User: A binder for this site has to solve a mixed chemical problem. The surface offers an exposed strand edge with backbone groups free to pair, a greasy patch beside it, and charges of both signs around the rim. The target is TrmB, a transcriptional regulator from Pseudomonadota, possibly shown as a single domain. Here are the sequences.

Target: MDHIDRNLLVALHQNAKTTVKALSERVGLSQPSCAERIKRLVERGVIEKFSIQLSPKAVGFPISAIVRVRPFPGEVARVEQVIRDIGEIVQCDKVTGEDAFFCRLHLRSIEELDHCLGRIAHYATTSTSIVRSMPVANRLPPLGGPAPRTSSPSTRP
Starting binder: SDDDEFSLEFRWSLRRDPSNGGKLKLNFKVILRLSDDPDEAEEAERLRRMAEEMQRLLEKKRREINQ

Modelled complex:
């Protein structure tokens, strides 16, 4: 993946409906060359898919929560399966440390939270934090970083 | 610190208590800390209502288990 590919990814992440014309002008390629690069990024799995991002509130899920799940000894596999079966859990990371799972939930009500967590509580201690805001949402990691603008290799032994 | 004043957390588990003949025991804690900032009043009220609702649901569940 080269510098042009990184610039295309940044532009598409900012606005996935950006035209090939606008992208080609941004990266200094012909439109056919730009389109071919995007096609290759998809084929290679660098771009996994094009999709939409929903507002959970706008679609009737006004409560968002982060749930840390600490399985009881010997219950990790059982808890993982229960988590897979709960549709309100939209993302779950299995992590190192005492809290083995970090889950993101979107919920219609506190009663729904109670029902979801009640299924897990037999096998784990849970700790739930209600999401207030999302200061950083979905953004790309720094793919290439800026090129150095200053020469400063003045001290080498 | 002042940065930690605004929180709503729920902790709970359901497990058998060997000291009580192996009967189920619900352990829970609702932690609520709200800001007095008037610019945050709507969010504070929203969180307060959630905490009260969860507290009621968990207390009801505890009573049902302890019968």
């Amino acid at each position: 993946m080269d510098h042009i590919d990184r610039n295309l990814l940044v532009a598409l992440h900012q606005n996935a409906k950006t035209t090939v014309k606008a992208l080609s002008e941004r990266v200094g390629l012909s439109q056919p060359s730009c389109a071919e690069r995007i096609k290759r990024l998809v084929e290679r799995g660098v771009i996994e898919k094009f999709s939409i991002q929903l507002s959970p509130k706008a679609v009737g899920f006004p409560i968002s929560a982060i749930v840390r799940v600490r399985p009881f000894p010997g219950e990790v596999a059982r808890v993982e399966q229960v988590i897979r079966d709960i549709g309100e859990i939209v993302q779950c990371d299995k992590v190192t440390g005492e809290d083995a799972f970090f889950c993101r939930l979107h919920l219609r009500s506190i009663e729904e939270l109670d029902h979801c967590l009640g299924r897990i509580a037999h096998y784990a201690t849970t700790s739930t934090s209600i999401v207030r805001s999302m200061p950083v949402a979905n953004r790309l990691p720094p793919l290439g970083g800026p090129a150095p603008r200053t020469s400063s290799p003045s001290t080498r032994p | 610190s002042d940065d930690d004043e605004f929180s709503l957390e729920f902790r709970w588990s359901l497990r058998r208590d060997p000291s009580n003949g192996g009967k189920l025991k619900l352990n829970f804690k609702v932690i609520l800390r709200l800001s007095d900032d008037p610019d945050e009043a709507e969010e504070a009220e929203r969180l307060r209502r959630m905490a009260e609702e969860m507290q009621r649901l968990l207390e009801k569940k505890r009573r049902e288990i302890n019968q």

How does the starting binder meet that surface?

Expert: The target's strand, Thr125 to Ile130, pairs with the binder's first strand. Beside it lies a target helix carrying Ile110, Leu113, Asp114 and Leu117. The binder's Phe10 sits on Leu113, Thr128 and Ile130, while its long helix sets Met50, Met54 and Leu57 against Ile110. At the rim, the binder's Glu40 pairs with the target's Arg132, and its Lys61 with the target's Asp114. Everything said here about structure and binding is computed; none of it has been measured at the bench.

User: The first round combines L14Q, R15G and E40T. Is this variant predicted to bind the target more tightly than the incumbent?

Expert: In the starting binder, Leu14 packs on the target's Ala121 and His122 and pairs with Ala121 through its backbone. Arg15 lies on Phe72, and Glu40 holds Arg132. The prediction is no: binding is weaker. The model gives no reliable placement for the new residues. A likely reason is that the trio trades away a greasy side chain and two charged ones, though the shares can't be separated. The starting binder remains the incumbent.

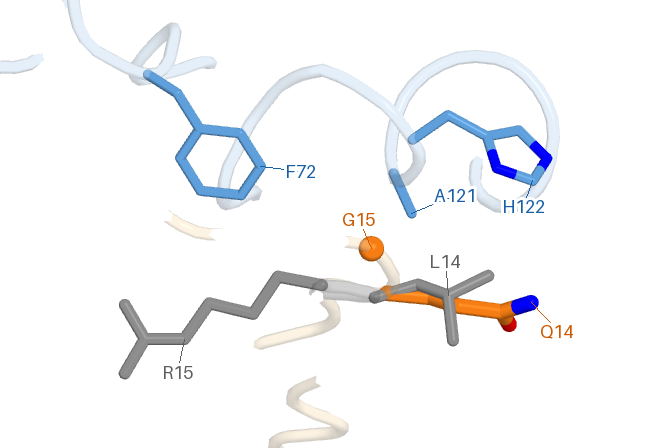
Close-up of L14Q and R15G near the target's Phe72, Ala121 and His122, with the old side chains in gray, the new in orange and the target's residues in blue. The close-ups each come from a single predicted structure, whose polar contacts are dashed; the text goes by what most predictions agree on, which may be fewer bonds.

User: Next come F10Y, R46M and L57I together. Is predicted binding diminished?

Expert: Phe10 fills the greasy patch and pairs with the target's Thr128 through its backbone. Arg46 only grazes Pro62 and Val131, and Leu57 covers Ile110, Glu111 and Asp114. Yes, predicted binding is diminished. No trustworthy pose emerges, so there are no new contacts to read. Perhaps the tyrosine's added hydroxyl suits a greasy patch poorly, but the other two substitutions could matter as much. The incumbent stays.

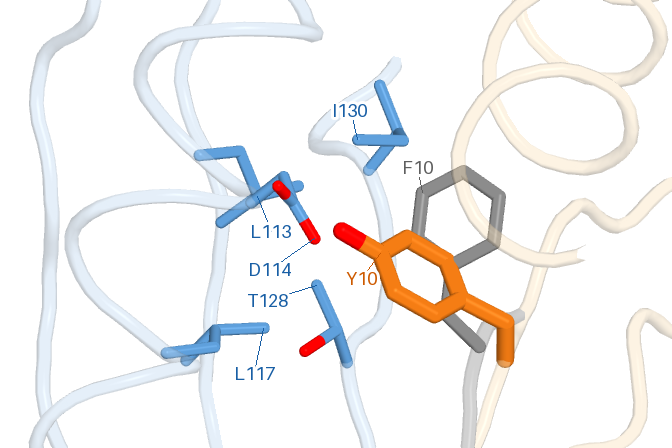
Close-up of F10Y beside the target's Leu113, Asp114, Leu117, Thr128 and Ile130.

User: The third round is S13W, E40Q and M50L. In which direction does the set push predicted binding?

Expert: Ser13 is a small residue resting on the target's Thr125. Glu40 bridges to Arg132, and Met50 reaches Ile63, Ile110 and Ile130. The predicted direction is downward, and the interface is again too uncertain to interpret. Tryptophan is far bulkier than serine, which may be hard to accommodate on the strand, but nothing here isolates it. The incumbent is unchanged.

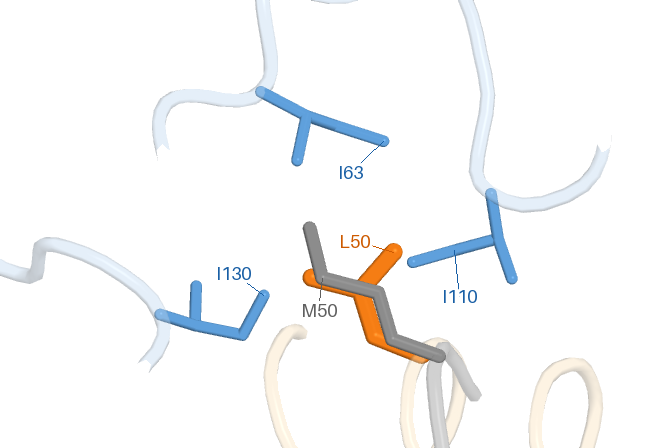
Close-up of M50L beside the target's Ile63, Ile110 and Ile130.

User: Now a single substitution, F6N. Is this variant predicted to be a weaker or stronger partner for the target?

Expert: Phe6 sits in a loop, with its ring against the target's Arg132. Apparently neither: the predicted strength is about the same. Asn6 makes only slight contact with Arg132, and the binder's Trp12 no longer packs on Asp114. The likely reading is that the ring contributes little in this background. With no gain, F6N isn't carried forward.

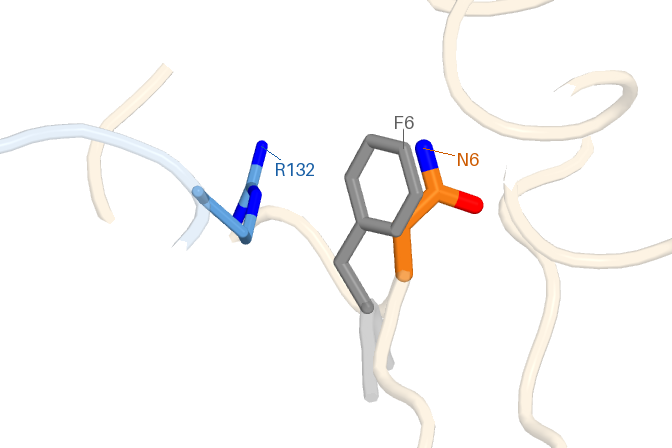
Close-up of F6N beside the target's Arg132.

User: What about F6Y, E9D and R11M? Is this combination predicted to bind more tightly than the incumbent?

Expert: Phe6 still covers Arg132. Glu9 lightly touches Thr128 and Ser129, and Arg11 packs on Ser127 while sitting near the target's Arg68, a like charge. No; binding is predicted to be far weaker. The model loses its confidence in the interface. Removing a charge that faces another positive charge might have looked helpful, yet it doesn't rescue this trio. The contacts can't say which substitution does the harm, and the incumbent stands.

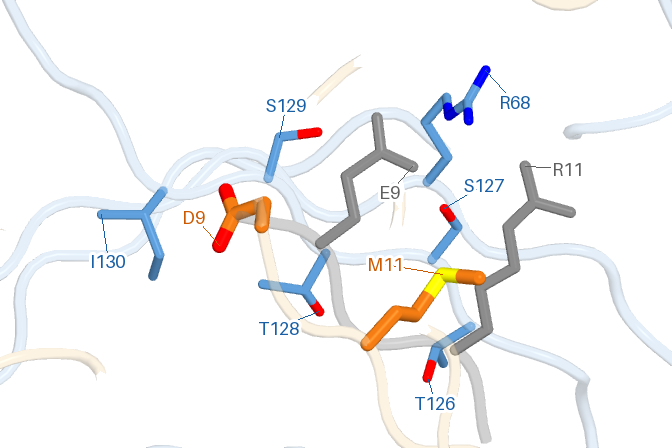
Close-up of R11M and E9D laid onto the earlier design's pose, near the target's Arg68, Thr126, Ser127, Thr128, Ser129 and Ile130.

User: The next set is L8Y, R11L and E43Q. Is predicted binding to the target diminished?

Expert: Leu8 packs on the target's Ile130 and pairs with it along the backbone. Arg11 has the contacts just described, and Glu43 lies at the fringe of Arg132. Yes, and by a large margin in the prediction. The new side chains have no dependable positions. Tyrosine brings bulk and a polar group to a greasy contact, which may hurt, but the blame can't be divided. The incumbent remains.

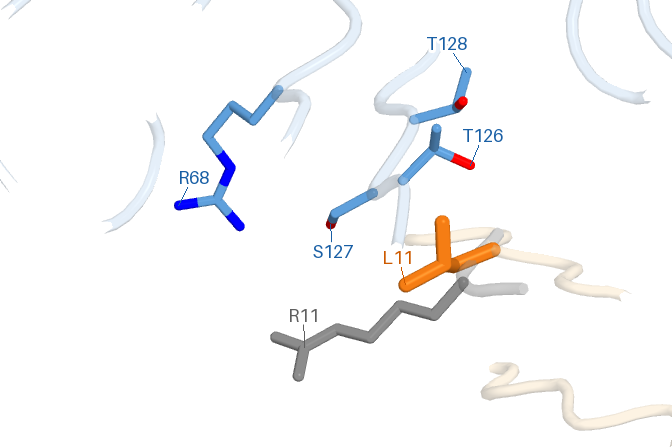
Close-up of R11L laid onto the earlier design's pose, near the target's Arg68, Thr126, Ser127 and Thr128.

User: Consider K61R alone. Is it predicted to be a weaker or stronger partner?

Expert: Lys61, on the binder's helix, forms a salt bridge with the target's Asp114. Stronger, it appears from the prediction. Arg61 keeps that salt bridge, packs on Asp114 and hydrogen-bonds to its backbone. Arginine's larger, still positive head group probably lets it engage the acid more fully. Elsewhere, Ser13 gains contact with Phe72 while Trp12 loses Asp114. K61R is carried forward into the new incumbent.

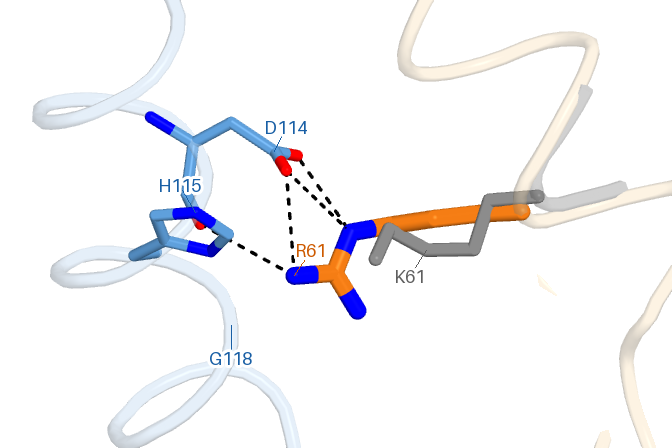
Close-up of K61R near the target's Asp114, His115 and Gly118.

User: On that background, E40Q is tried alone. In which direction does it push predicted binding?

Expert: Glu40 is the loop residue whose negative charge answers the target's Arg132. Nowhere, by the prediction; binding stays about where it was. Gln40 has no charge and only brushes Arg132. This one salt bridge therefore seems dispensable here, perhaps because it lies at the rim. The incumbent keeps Glu40.

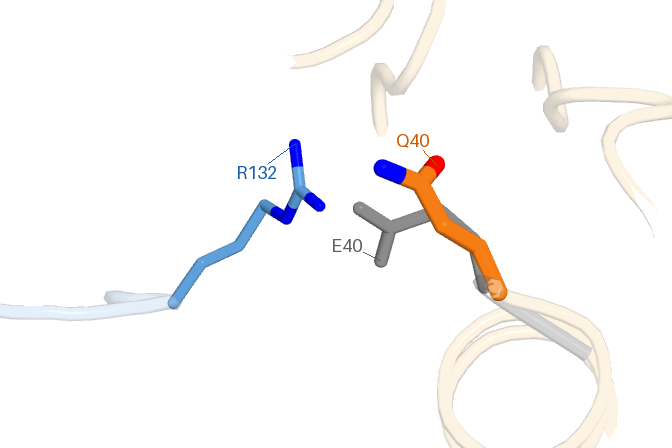
Close-up of E40Q beside the target's Arg132.

User: F6N returns, now alongside Arg61. Is this variant predicted to bind more tightly than the incumbent?

Expert: Phe6 again rests on the target's Arg132. No; predicted binding is far weaker, and the interface can no longer be placed with confidence. The same substitution was nearly neutral before K61R, so a simple story about losing the ring doesn't fit both rounds. The contacts leave the difference unexplained. Phe6 stays in the incumbent.

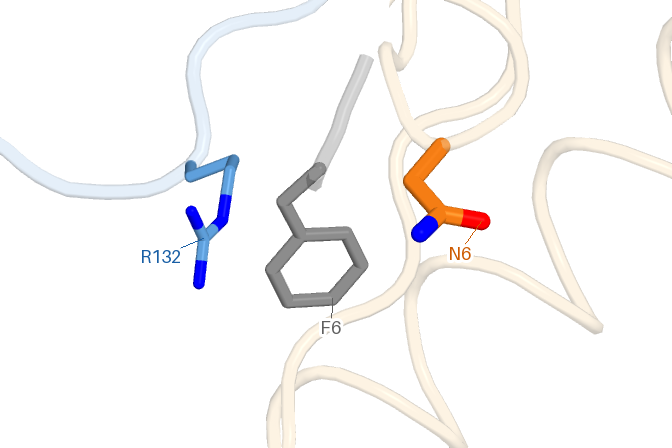
Close-up of F6N laid onto the earlier design's pose, beside the target's Arg132.

User: Then E9T, F10A and L57Y together. Is predicted binding diminished?

Expert: Glu9 touches Thr128 and Ser129 lightly, Phe10 covers Leu113, Thr128 and Ile130, and Leu57 covers Ile110, Glu111 and Asp114. Yes, the prediction shows a large drop. Ala10 keeps its backbone pairing with Thr128 but loses all its side-chain packing. Tyr57 no longer reaches Ile110, while Thr9 now packs on Ser129. Lost greasy cover is the probable cause, shared in unknown proportions. The incumbent holds.

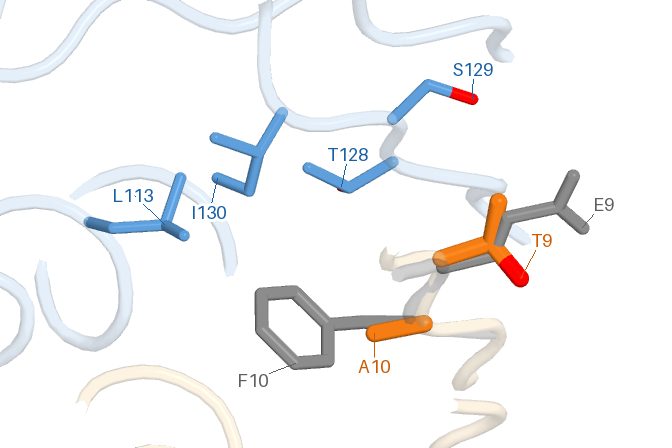
Close-up of F10A and E9T near the target's Leu113, Thr128, Ser129 and Ile130.

User: E53P puts a proline in the binder's helix. In which direction does predicted binding go?

Expert: Glu53 packs on the target's Ile110 from the middle of that helix. Downward, and steeply, in the prediction. Pro53 still touches Ile110, but Leu57 loses it, and Arg61 loses its hydrogen bond to Asp114's backbone. Proline disfavors the interior of a helix, so the damage probably comes through the helix that carries these neighbors. The incumbent retains Glu53.

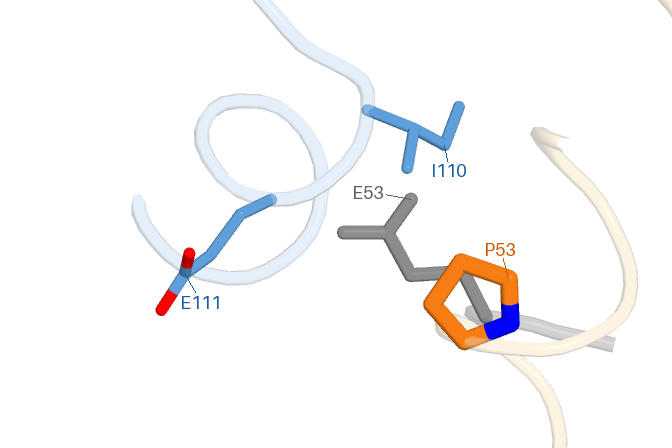
Close-up of E53P near the target's Ile110 and Glu111.

User: L57Q tests that helix position by itself. Is the variant predicted to be a weaker or stronger partner?

Expert: Leu57 packs on Ile110, Glu111 and Asp114. Weaker, it appears, and by a wide margin in the prediction. Gln57 can't be placed reliably. Since this is a single substitution, the loss belongs to it: a polar amide is probably a poor replacement for a greasy side chain against Ile110. Leu57 stays.

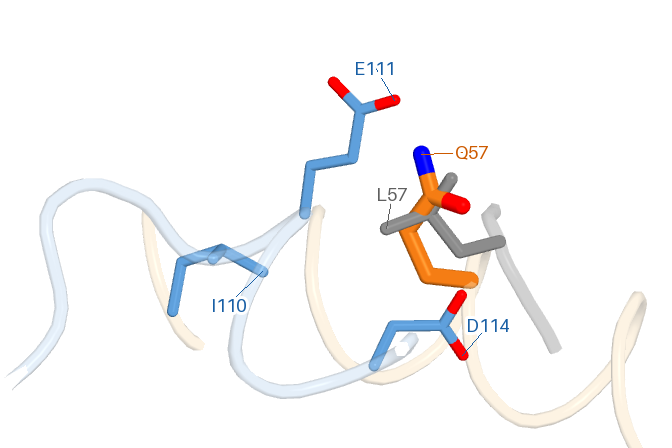
Close-up of L57Q near the target's Ile110, Glu111 and Asp114.

User: And L24K, on the binder's second strand? Is it predicted to bind more tightly than the incumbent?

Expert: Leu24 only skims the target's His122 at the edge of the interface. No, predicted binding is essentially unchanged. Lys24 does form a hydrogen bond to His122, but one polar contact at the periphery may add too little to register. The substitution isn't adopted.

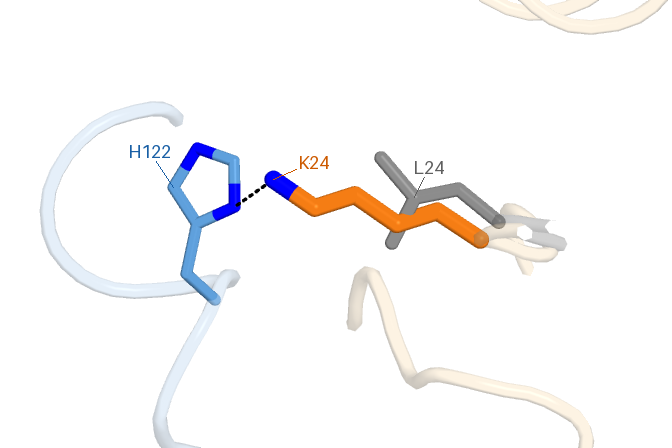
Close-up of L24K beside the target's His122.

User: F10N changes the strand's central aromatic residue alone. In which direction does it push predicted binding?

Expert: Phe10 packs on Leu113, Thr128 and Ile130, with its backbone paired to Thr128. Downward, by a large predicted amount, with no dependable pose left to examine. Asparagine is smaller and polar, so it probably can't replace the ring's greasy cover. The incumbent keeps Phe10.

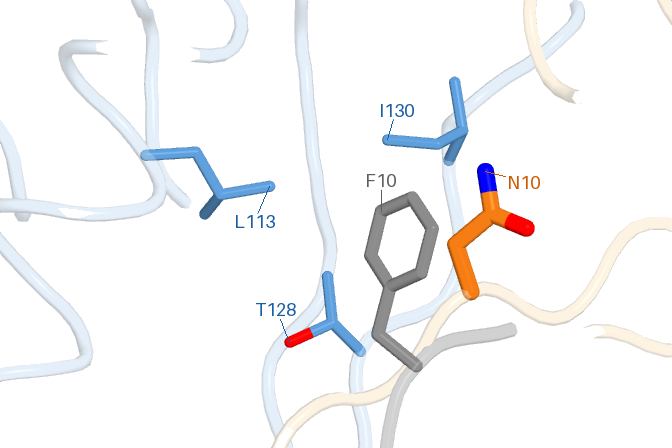
Close-up of F10N laid onto the earlier design's pose, near the target's Leu113, Thr128 and Ile130.

User: W12E swaps a large aromatic residue for an acid. Is predicted binding diminished?

Expert: Trp12 packs on the target's Leu117, Gly118 and Ala121, and its backbone pairs with Thr126. No; it is enhanced, according to the prediction. Glu12 keeps a backbone pairing with Thr126 but packs only on Leu117. Glu9 gains a hydrogen bond to Ser127, while Arg61 loses the one to Asp114's backbone, though not its salt bridge. Side-chain contact shrinks overall, so the contacts don't really explain the gain. W12E joins K61R in the new incumbent.

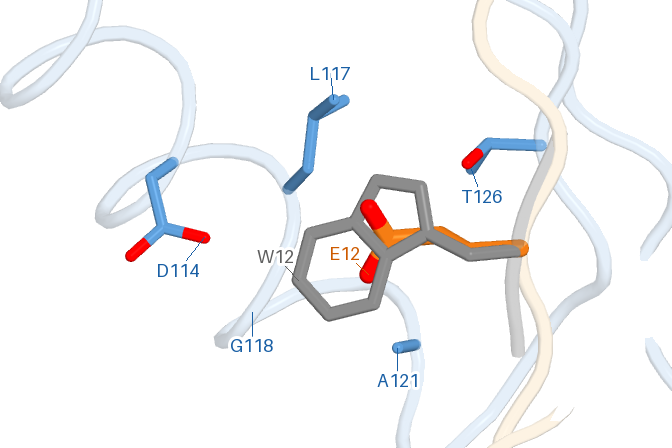
Close-up of W12E near the target's Asp114, Leu117, Gly118, Ala121 and Thr126.

User: L14F enlarges a greasy side chain. Is the variant predicted to be a weaker or stronger partner?

Expert: Leu14 packs on Ala121 and His122 and pairs with Ala121 through its backbone. Weaker, it appears from the prediction. Phe14 touches the same two residues, but the backbone pairing goes, and Ser13 and Arg15 both lose Phe72. Arg61 gains contact with Gly118. The bulkier ring perhaps fits less well beside its neighbors. Leu14 stays in the incumbent.

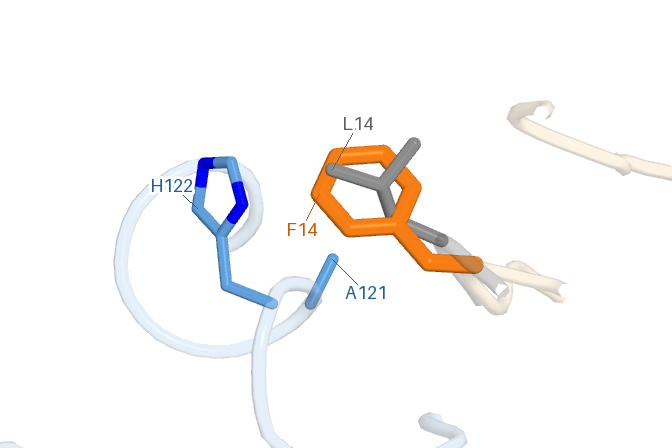
Close-up of L14F beside the target's Ala121 and His122.

User: F10Y now gets a round of its own. In which direction does it move predicted binding?

Expert: Phe10 has the same greasy partners as before. Downward, the model predicts, by a plain margin. Tyr10 keeps every listed contact of Phe10, including the backbone pairing. Nearby, Leu8 gains a backbone pairing with Ile130, and Glu9 exchanges its hydrogen bond to Ser127 for packing on Ser129. The contact list alone doesn't show a loss large enough to explain this; the added polar hydroxyl in greasy surroundings is a plausible cause. Phe10 remains.

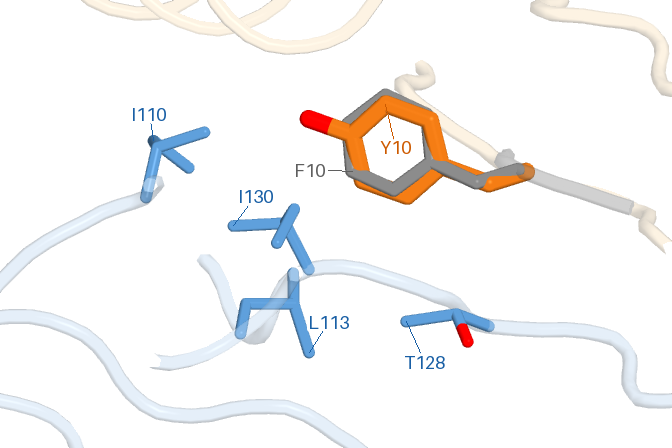
Close-up of F10Y near the target's Ile110, Leu113, Thr128 and Ile130.

User: Next, F10K, E40D and R61F. Is this set predicted to bind more tightly than the incumbent?

Expert: Phe10 covers the greasy patch, Glu40 bridges to Arg132, and Arg61 pairs with Asp114. No; binding is predicted to be far weaker, and the pose is unreliable. Lysine puts a charge where a greasy ring sat, and phenylalanine removes the charge that answers Asp114. Either could be costly, but the round can't rank them. The incumbent is unchanged.

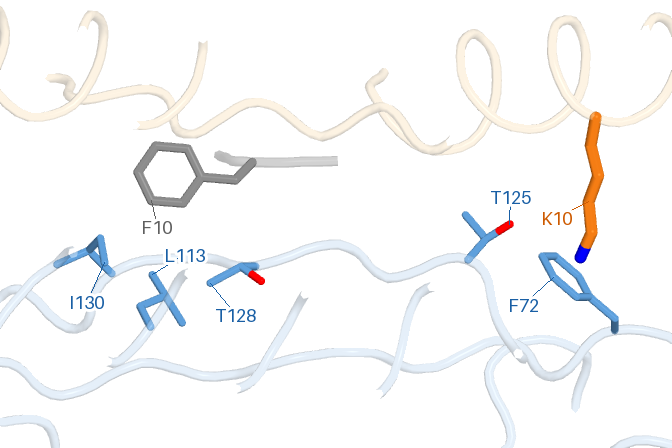
Close-up of F10K laid onto the earlier design's pose, near the target's Phe72, Leu113, Thr125, Thr128 and Ile130.

User: Now F6N, R11K and L47F together. Is predicted binding to the target diminished?

Expert: Phe6 packs on Arg132, Arg11 on Ser127, and Leu47 barely meets Ile130 and Arg132. No, predicted binding is enhanced. Asn6 makes only light contact and Lys11 still packs on Ser127, but Phe47 now packs on both Ile130 and Arg132. The larger aromatic side chain is a likely contributor, though the trio can't be split. Glu5 also gains a salt bridge with Arg132, Leu8 a backbone pairing with Ile130, and Ser13 a hydrogen bond to Thr125. Against that, Leu14 loses its backbone pairing, Glu9 its hydrogen bond and Ser13 its contact with Phe72. All three substitutions are carried forward.

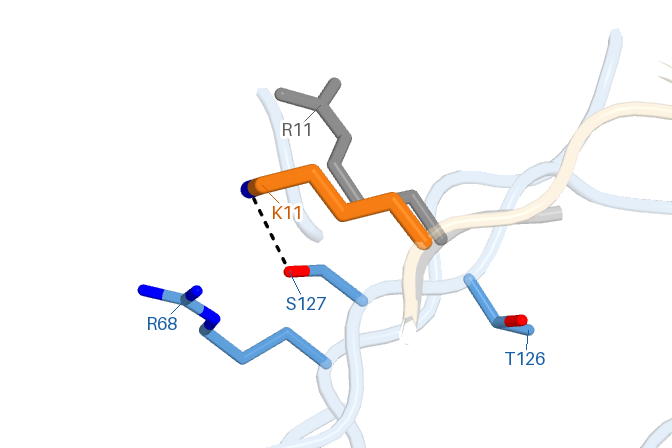
Close-up of R11K near the target's Arg68, Thr126 and Ser127.

User: Which design is predicted to be best overall, then?

Expert: This latest one, which carries K61R, W12E, F6N, R11K and L47F. It is predicted to bind far more strongly than the starting binder, with a confident interface.

Final binder: SDDDENSLEFKESLRRDPSNGGKLKLNFKVILRLSDDPDEAEEAERFRRMAEEMQRLLEKRRREINQ

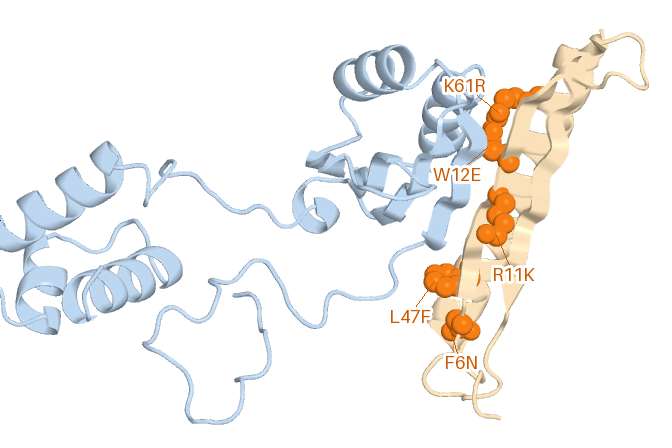
The whole final complex, with the target in pale blue, the binder in pale orange and the side chains that differ from the start as orange spheres.

User: What does this target want from a binder?

Expert: The predictions favor a greasy core first. Position 10 wants phenylalanine: asparagine and tyrosine each lose on their own, and alanine and lysine appear only in losing sets. Position 57 wants leucine; glutamine alone is very costly, and isoleucine and tyrosine fare badly in company. Leucine at 14 is favored over phenylalanine, and glutamine there is doubtful. Met50 and Met54 complete the cover over Ile110, though neither is tested alone.

Next comes charge. Position 61 wants a positive side chain for the target's Asp114, with arginine favored over lysine. Around the target's Arg132, the final design gathers Glu5, Glu40 and Glu43. Acids suit that corner, yet Glu40 alone isn't essential, since glutamine there is nearly neutral.

On the strand, glutamate at 12 is favored over tryptophan, for reasons the contacts leave open. Lysine at 11 belongs to a winning set, while methionine and leucine appear in losing ones, so keeping a positive charge there is the safer guess. Phenylalanine at 47 looks promising but unproven alone. Asparagine at 6 depends on its background: neutral, harmful, then part of a gain.

What to avoid, by these predictions, is proline within the helix at 53, and polar side chains at the greasy positions 10 and 57.